Student: One tyrosine on a strand of the target is ringed by antibody side chains. The target is a type II toxin-antitoxin system HicA family toxin from Synechococcales: MVRLSGFRYRDVVKRLKRVGFAFDRQAAGSHEIWYQASGQRYTTIPNHPGDMPEGTLRAILRQAGVSVDDFLAH

The starting Fv has a heavy chain (HC) and a light chain (LC): VH: QVQLKESGPGLVAPSQSLSITCTVSGFSLTDYAVNWIRQPPGKGLEWLGMIFGKSPAFYNSALKSRLSITKDNSKSQVFLKMNSLQTDDTARYYCARELTATLTDIKFDYWGQGTLVTVSA VL: DIQMTQTTSSLSASLGDRVTISCRASHDIYNYLNWYQQKPDGTLKLLIYYASRLQSGVPSRFSGSGSGTDYSLTISNLEQEDVATYFCQQALSFPRTFGGGTKLEIK

This is the structural model for those sequences.
Amino acid sequence: MVRLSGFRYRDVVKRLKRVGFAFDRQAAGSHEIWYQASGQRYTTIPNHPGDMPEGTLRAILRQAGVSVDDFLAH
Amino acid sequence: QVQLKESGPGLVAPSQSLSITCTVSGFSLTDYAVNWIRQPPGKGLEWLGMIFGKSPAFYNSALKSRLSITKDNSKSQVFLKMNSLQTDDTARYYCARELTATLTDIKFDYWGQGTLVTVSA
Amino acid sequence: DIQMTQTTSSLSASLGDRVTISCRASHDIYNYLNWYQQKPDGTLKLLIYYASRLQSGVPSRFSGSGSGTDYSLTISNLEQEDVATYFCQQALSFPRTFGGGTKLEIK
Repeated sequence: MVRLSGFRYRDVVKRLKRVGFAFDRQAAGSHEIWYQASGQRYTTIPNHPGDMPEGTLRAILRQAGVSVDDFLAH
Repeated sequence: QVQLKESGPGLVAPSQSLSITCTVSGFSLTDYAVNWIRQPPGKGLEWLGMIFGKSPAFYNSALKSRLSITKDNSKSQVFLKMNSLQTDDTARYYCARELTATLTDIKFDYWGQGTLVTVSA
Repeated sequence: DIQMTQTTSSLSASLGDRVTISCRASHDIYNYLNWYQQKPDGTLKLLIYYASRLQSGVPSRFSGSGSGTDYSLTISNLEQEDVATYFCQQALSFPRTFGGGTKLEIK
């Protein structure tokens, strides 16, 4: 399934901001902690150049509690 | 060395409020989350909430109306307040450090010893 | 909320035995599963995280396995210090939830 290919860090955080996620803090390496106060959720997002691996993006969405459909809807 | 220690009132009357302090050492509260967990005598573990970074505290929805979690980073202290106590709030209350730096390493890696709070007339 | 079930509430075994403790989640938790040991004095210690990763300082006779909704903790070569209650915990979503615990006794 190719639904989650071709997304970069900027694309991912832009879409997560639309559903209420905000930056909390820098973690180890290039990883960032992002949280959604309204839903009491957080996720960890690597900030690397280039396309994000599809498996990584899927894990980000799982931890964030954001469905693939909702992520793609914008 | 990483340490967490809970300090609470021991005995509290029903309808009163509970205040417990978690004092931490060996790490900064700006870098790690702290969670509150309780265990009624002879029963299992119940997660109450957490506080981390710059975000607001997260709460167990079953108890959210009665809970407040705050912290003072400069004093290395996390505070749990619970209002309107009843006898079934009798439990050992723990604070625990959470590592959340990766997508896979979400764990309570250090725990306080716990403090017993008894709610009795 | 994700419910965590440990159907065995207590378990008795001999020194040197191998025991397995089971944990089941109500939903797929994608290996976000931790195991904790609670000693009789109430102290808690992390053993296993992300289903199968051993926490630093924990003896290698402890191991974790499973995926999806079904997970296990295995303790090989039981020692007297392993007398404790063992809890699983999901770390996928909030609220964090724990299994009911499995008390291990040694005959």

Tutor: That tyrosine is Y42. Numbering is sequential along each chain, and residues without HC or LC belong to the target. The structures are modeled, so every effect on binding is a prediction.

Student: LC R96 in CDR-L3 hydrogen-bonds to Y42. What does LC R96→F do?

Tutor: It is predicted to be very damaging. The antibody adopts a different pose, with the phenylalanine against R62. Replacing a long, charged side chain with a rigid ring probably disrupts the fit around Y42.

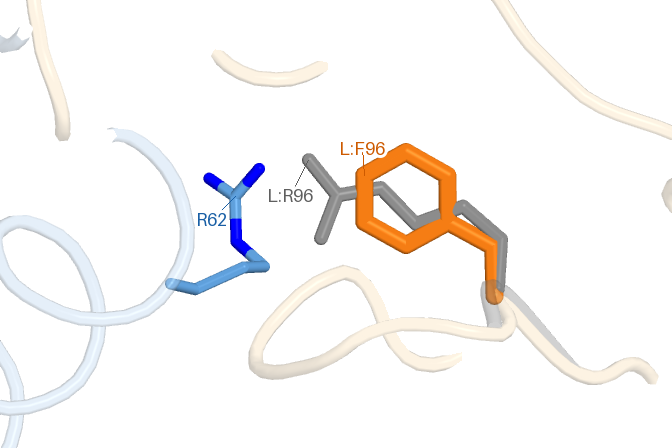
LC R96→F near R62, with the old binder laid onto the new pose (old side chain gray, new orange, target residues blue). Throughout, dashed lines are the polar contacts of just the one model drawn; the text goes by what most predictions agree on, which may be fewer bonds.

Student: Next come HC K54→Q and HC L103→S. The lysine makes a backbone hydrogen bond to D24, and the CDR-H3 leucine lies against T44, A59 and I60.

Tutor: The pair comes out far behind in the prediction. Glutamine keeps the backbone bond, but serine only grazes T44, A59 and Q63. Lost hydrophobic packing is a likely cause, though the lysine's charge goes too.

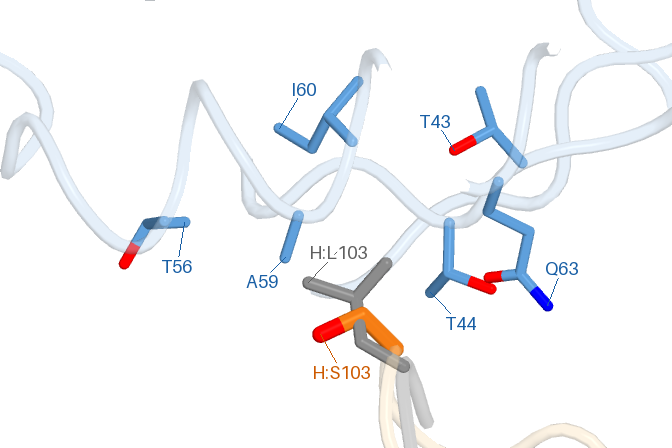
HC L103→S with T44, A59, I60 and Q63.

Student: HC F58 in CDR-H2 rests on Q40 and R41. And HC F58→Y?

Tutor: That is expected to hurt. The pose shifts, the tyrosine hydrogen-bonds to D24 and R25, and HC M50 and HC F52 leave Y42. The new bonds apparently cannot repay the lost packing.

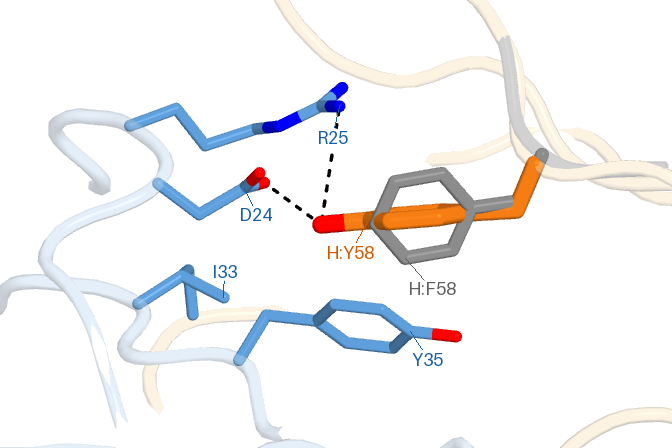
HC F58→Y with D24, R25 and Y35, the old binder laid onto the new pose.

Student: What about HC F108→L, where the CDR-H3 phenylalanine has no steady target contact?

Tutor: It is predicted to be advantageous and becomes the best design so far. Leucine makes no steady contact either. HC T102 gains a backbone hydrogen bond to Q63, while some contacts disappear, including the LC R96 bond to Y42. The loop may settle differently, but contacts alone do not explain the gain.

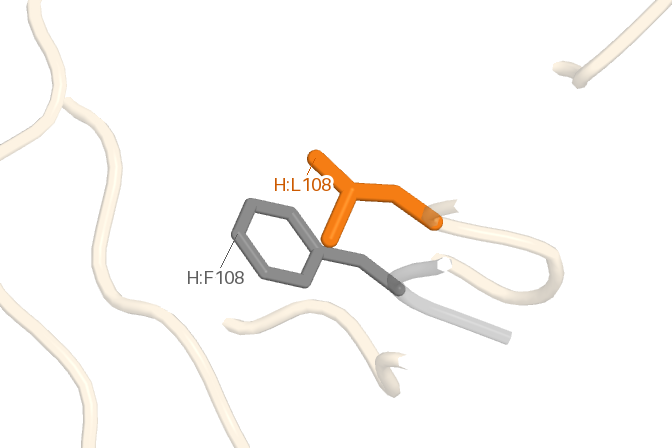
HC F108→L, with no target residue close enough to draw.

Student: The next round pairs HC P56→V with LC S93→H. The proline touches Y35, and the serine has no steady partner.

Tutor: This design is predicted to bind more tightly, so both substitutions are carried forward. Valine stays on Y35, joined by HC F52. Histidine lies against R41 and hydrogen-bonds to it and to the R62 backbone. Its longer reach plausibly helps, but the credit cannot be divided.

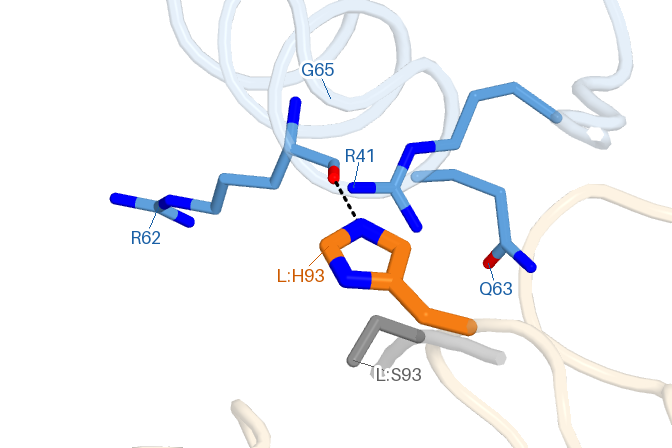
LC S93→H with R41, R62 and Q63.

Student: HC F58 now covers Y35, Q40, R41 and Y42, and HC Y59 has a backbone hydrogen bond to Q40. How do HC F58→M and HC Y59→D fare?

Tutor: Together they are predicted to be deleterious. Methionine takes over the backbone bond to Q40, and aspartate finds no steady partner. A flexible chain may replace the ring's broad surface poorly.

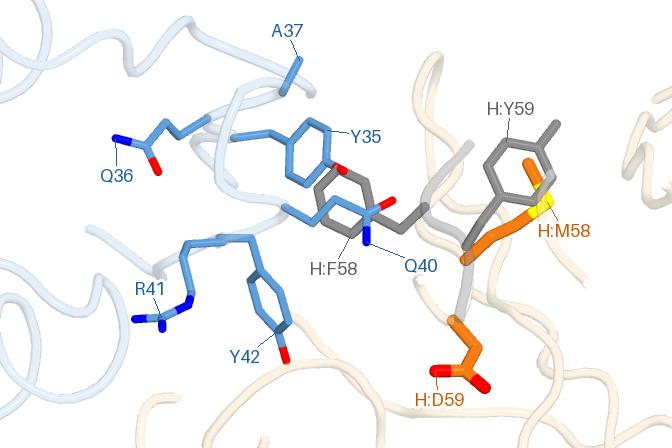
HC F58→M and HC Y59→D with Y35, Q40, R41 and Y42.

Student: Consider HC Y32→F with LC Y30→L. These CDR1 tyrosines brush R25 and lean on R62, respectively.

Tutor: The variant is predicted to bind more weakly. Both replacements keep those contacts, although LC H93 stops packing against R41. An aromatic ring may suit R62 better than leucine does, but neither substitution is isolated.

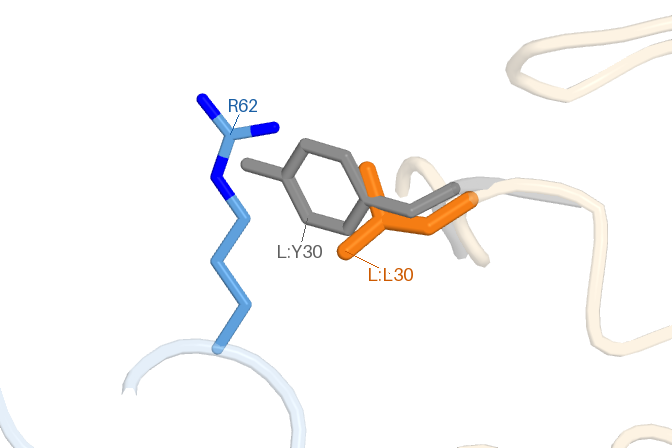
LC Y30→L beside R62.

Student: And HC D31→Y with LC F94→Y? The aspartate makes a backbone hydrogen bond to R25, and the phenylalanine sits against Y42.

Tutor: They are predicted to be neutral and are not kept. Both contacts persist, and LC Y94 adds a backbone hydrogen bond to R41. HC M50 and HC T100 come off Y42, so gains and losses may cancel.

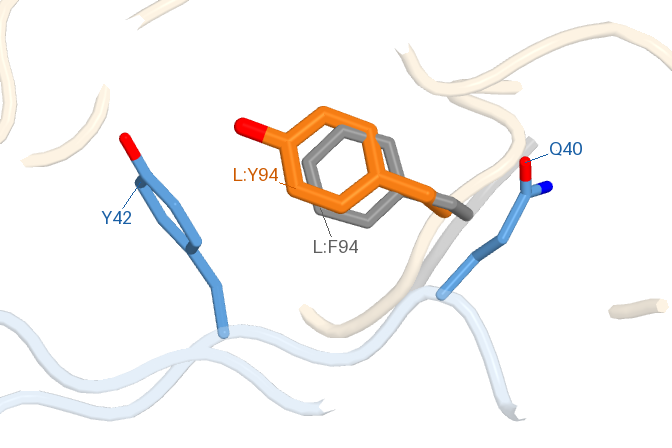
LC F94→Y with Q40 and Y42.

Student: LC L92 only skims R62 and Q63. What happens with LC L92→F?

Tutor: It comes out behind in the prediction. The ring settles against R62, but neighboring LC H93 loses its bond to that residue's backbone. The extra bulk may displace a more useful interaction.

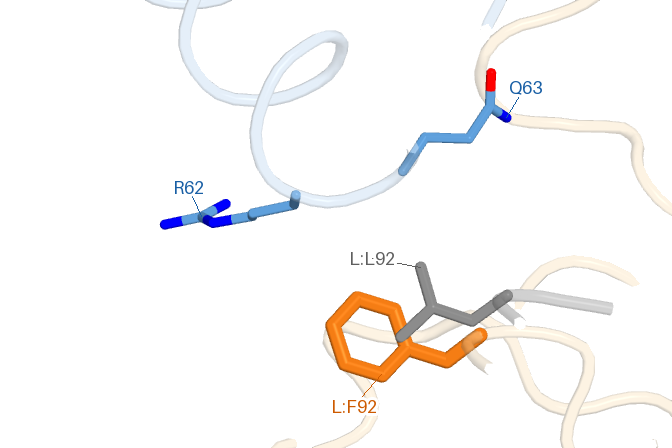
LC L92→F with R62 and Q63.

Student: Now HC F58→Y is paired with HC L103→R. The phenylalanine spans Y35, Q40, R41 and Y42, and the leucine covers T44, A59 and I60.

Tutor: The combination is expected to hurt badly. Tyrosine retains only Y35 and Q40. Arginine touches A59 and bonds to the T44 backbone but misses I60. A charge probably suits this hydrophobic patch poorly, though the tyrosine is already unfavorable alone in the earlier prediction.

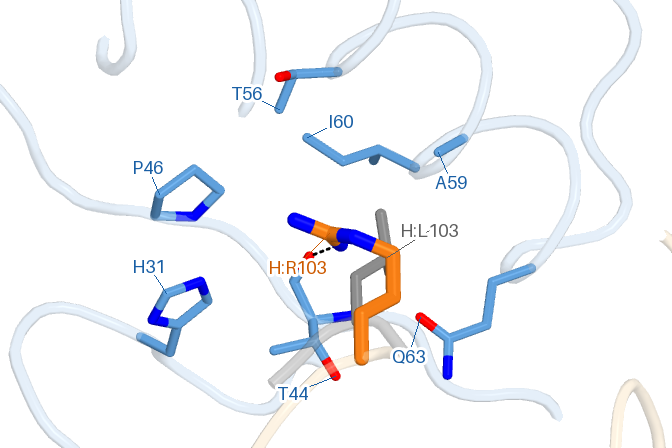
HC L103→R with T44, A59 and I60.

Student: What of HC V56→W and HC F58→D? Both old residues touch Y35, and the phenylalanine also meets Q40, R41 and Y42.

Tutor: They are predicted to be severely damaging. No reliable pose emerges, so contacts offer no explanation. Crowding by tryptophan and loss of the phenylalanine ring are both possibilities.

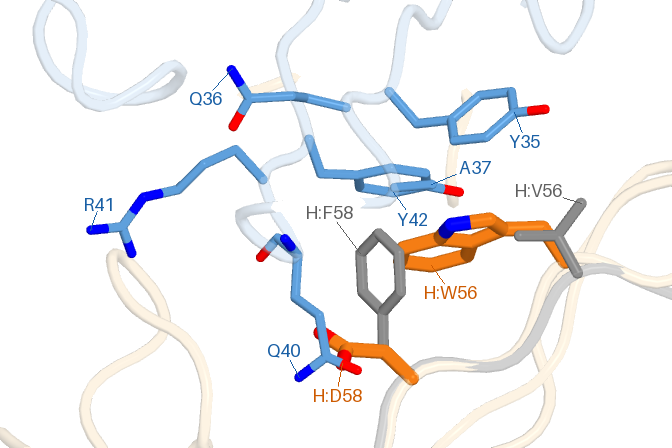
HC V56→W and HC F58→D near Y35, Q40, R41 and Y42, the variant laid onto the earlier pose.

Student: HC I106 in CDR-H3 is just within reach of Q63. How about HC I106→T?

Tutor: It is predicted to be tolerated, leaving the best design so far unchanged. Threonine grazes Y42 and Q63, and HC T100 gains a backbone hydrogen bond to T44. Such light contact probably demands little hydrophobic bulk.

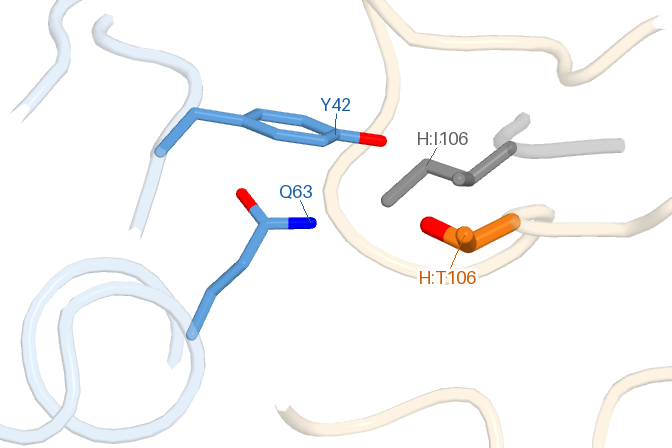
HC I106→T with Y42 and Q63.

Student: Take HC F52→H with HC F58→L. Both rings touch Y35 and Y42; the first also meets D24, the second Q40 and R41.

Tutor: This variant is predicted to bind much more weakly. Histidine hydrogen-bonds to D24 and Y42 but leaves Y35. Leucine loses R41, and HC Y59 loses its bond to Q40. These strands seem to prefer broad nonpolar rings, though either substitution could be responsible.

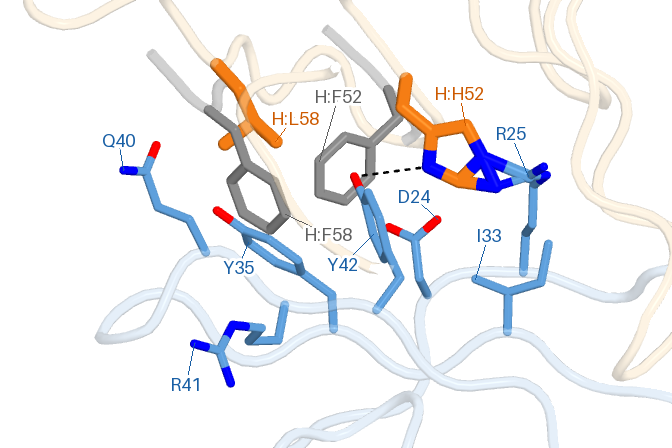
HC F52→H and HC F58→L with D24, Y35, Q40, R41 and Y42.

Student: What if HC D31→Y accompanies HC T100→L? The aspartate has its backbone bond to R25, and the threonine contacts I33 and Y42.

Tutor: That pairing is predicted to be deleterious. Those contacts survive and leucine adds a backbone bond to R25, but HC F52 comes off Y42. Since HC D31→Y also appears in a neutral pair, crowding by leucine is the likelier cause.

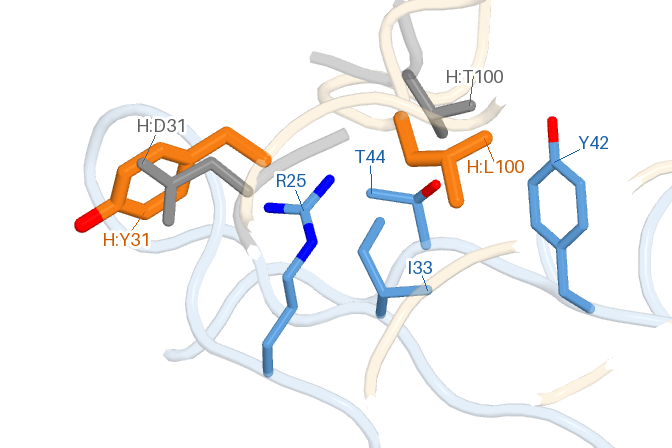
HC T100→L and HC D31→Y with R25, I33 and Y42.

Student: And HC S55→G with LC F94→P? The serine has no steady contact at this stage, while the phenylalanine rests on Y42.

Tutor: The pair is predicted to be beneficial, and both are kept. Proline stays against Y42 and adds a backbone hydrogen bond to R41. Glycine has no steady contact, but HC G53 gains a backbone bond to D24 and HC K54 packs there. LC R96 bonds to Y42 again, while HC T100 leaves it. Glycine may ease the CDR-H2 turn and proline may steady CDR-L3, but their effects are not separated.

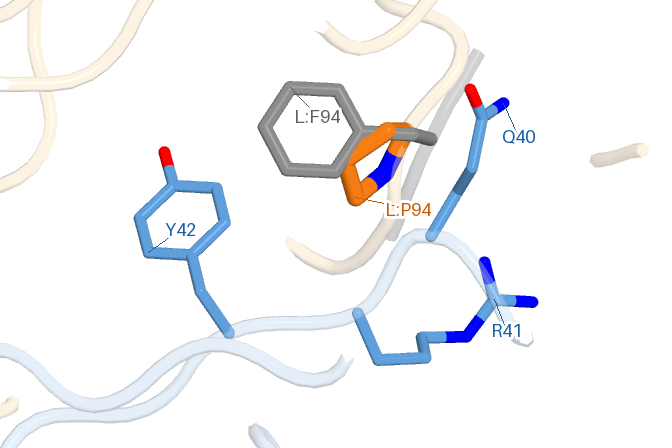
LC F94→P with Q40, R41 and Y42.

Student: Which design is best overall?

Tutor: The one carrying HC S55→G, HC P56→V, HC F108→L, LC S93→H and LC F94→P. It comes out far ahead of the start in the prediction, with a confidently modeled interface: VH: QVQLKESGPGLVAPSQSLSITCTVSGFSLTDYAVNWIRQPPGKGLEWLGMIFGKGVAFYNSALKSRLSITKDNSKSQVFLKMNSLQTDDTARYYCARELTATLTDIKLDYWGQGTLVTVSA VL: DIQMTQTTSSLSASLGDRVTISCRASHDIYNYLNWYQQKPDGTLKLLIYYASRLQSGVPSRFSGSGSGTDYSLTISNLEQEDVATYFCQQALHPPRTFGGGTKLEIK

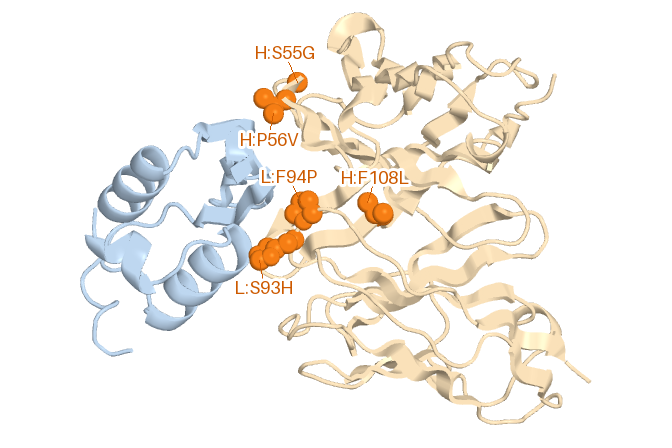
The final complex, target pale blue and binder pale orange, with side chains that differ from the start as orange spheres.

Student: So what does this target want?

Tutor: The predictions favor enclosing Y42 with nonpolar HC M50, HC F52 and LC P94, plus hydrogen bonds from HC E98 and LC R96. They favor phenylalanine at HC 52 and HC 58 against the strands, and leucine at HC 103 on T44, A59 and I60. Around R41, R62 and Q63, the preferred design uses a hydrogen-bonding histidine at LC 93 and keeps the aromatic LC Y30. Backbone bonds hold D24, R25 and Q40.

Though several lessons rest on paired substitutions, the predictions argue against a ring at LC 92 or LC 96, extra bulk at HC 100, and a polar or charged side chain at HC 103. Above all, they discourage trading the packing of HC F52 and HC F58 for new hydrogen bonds.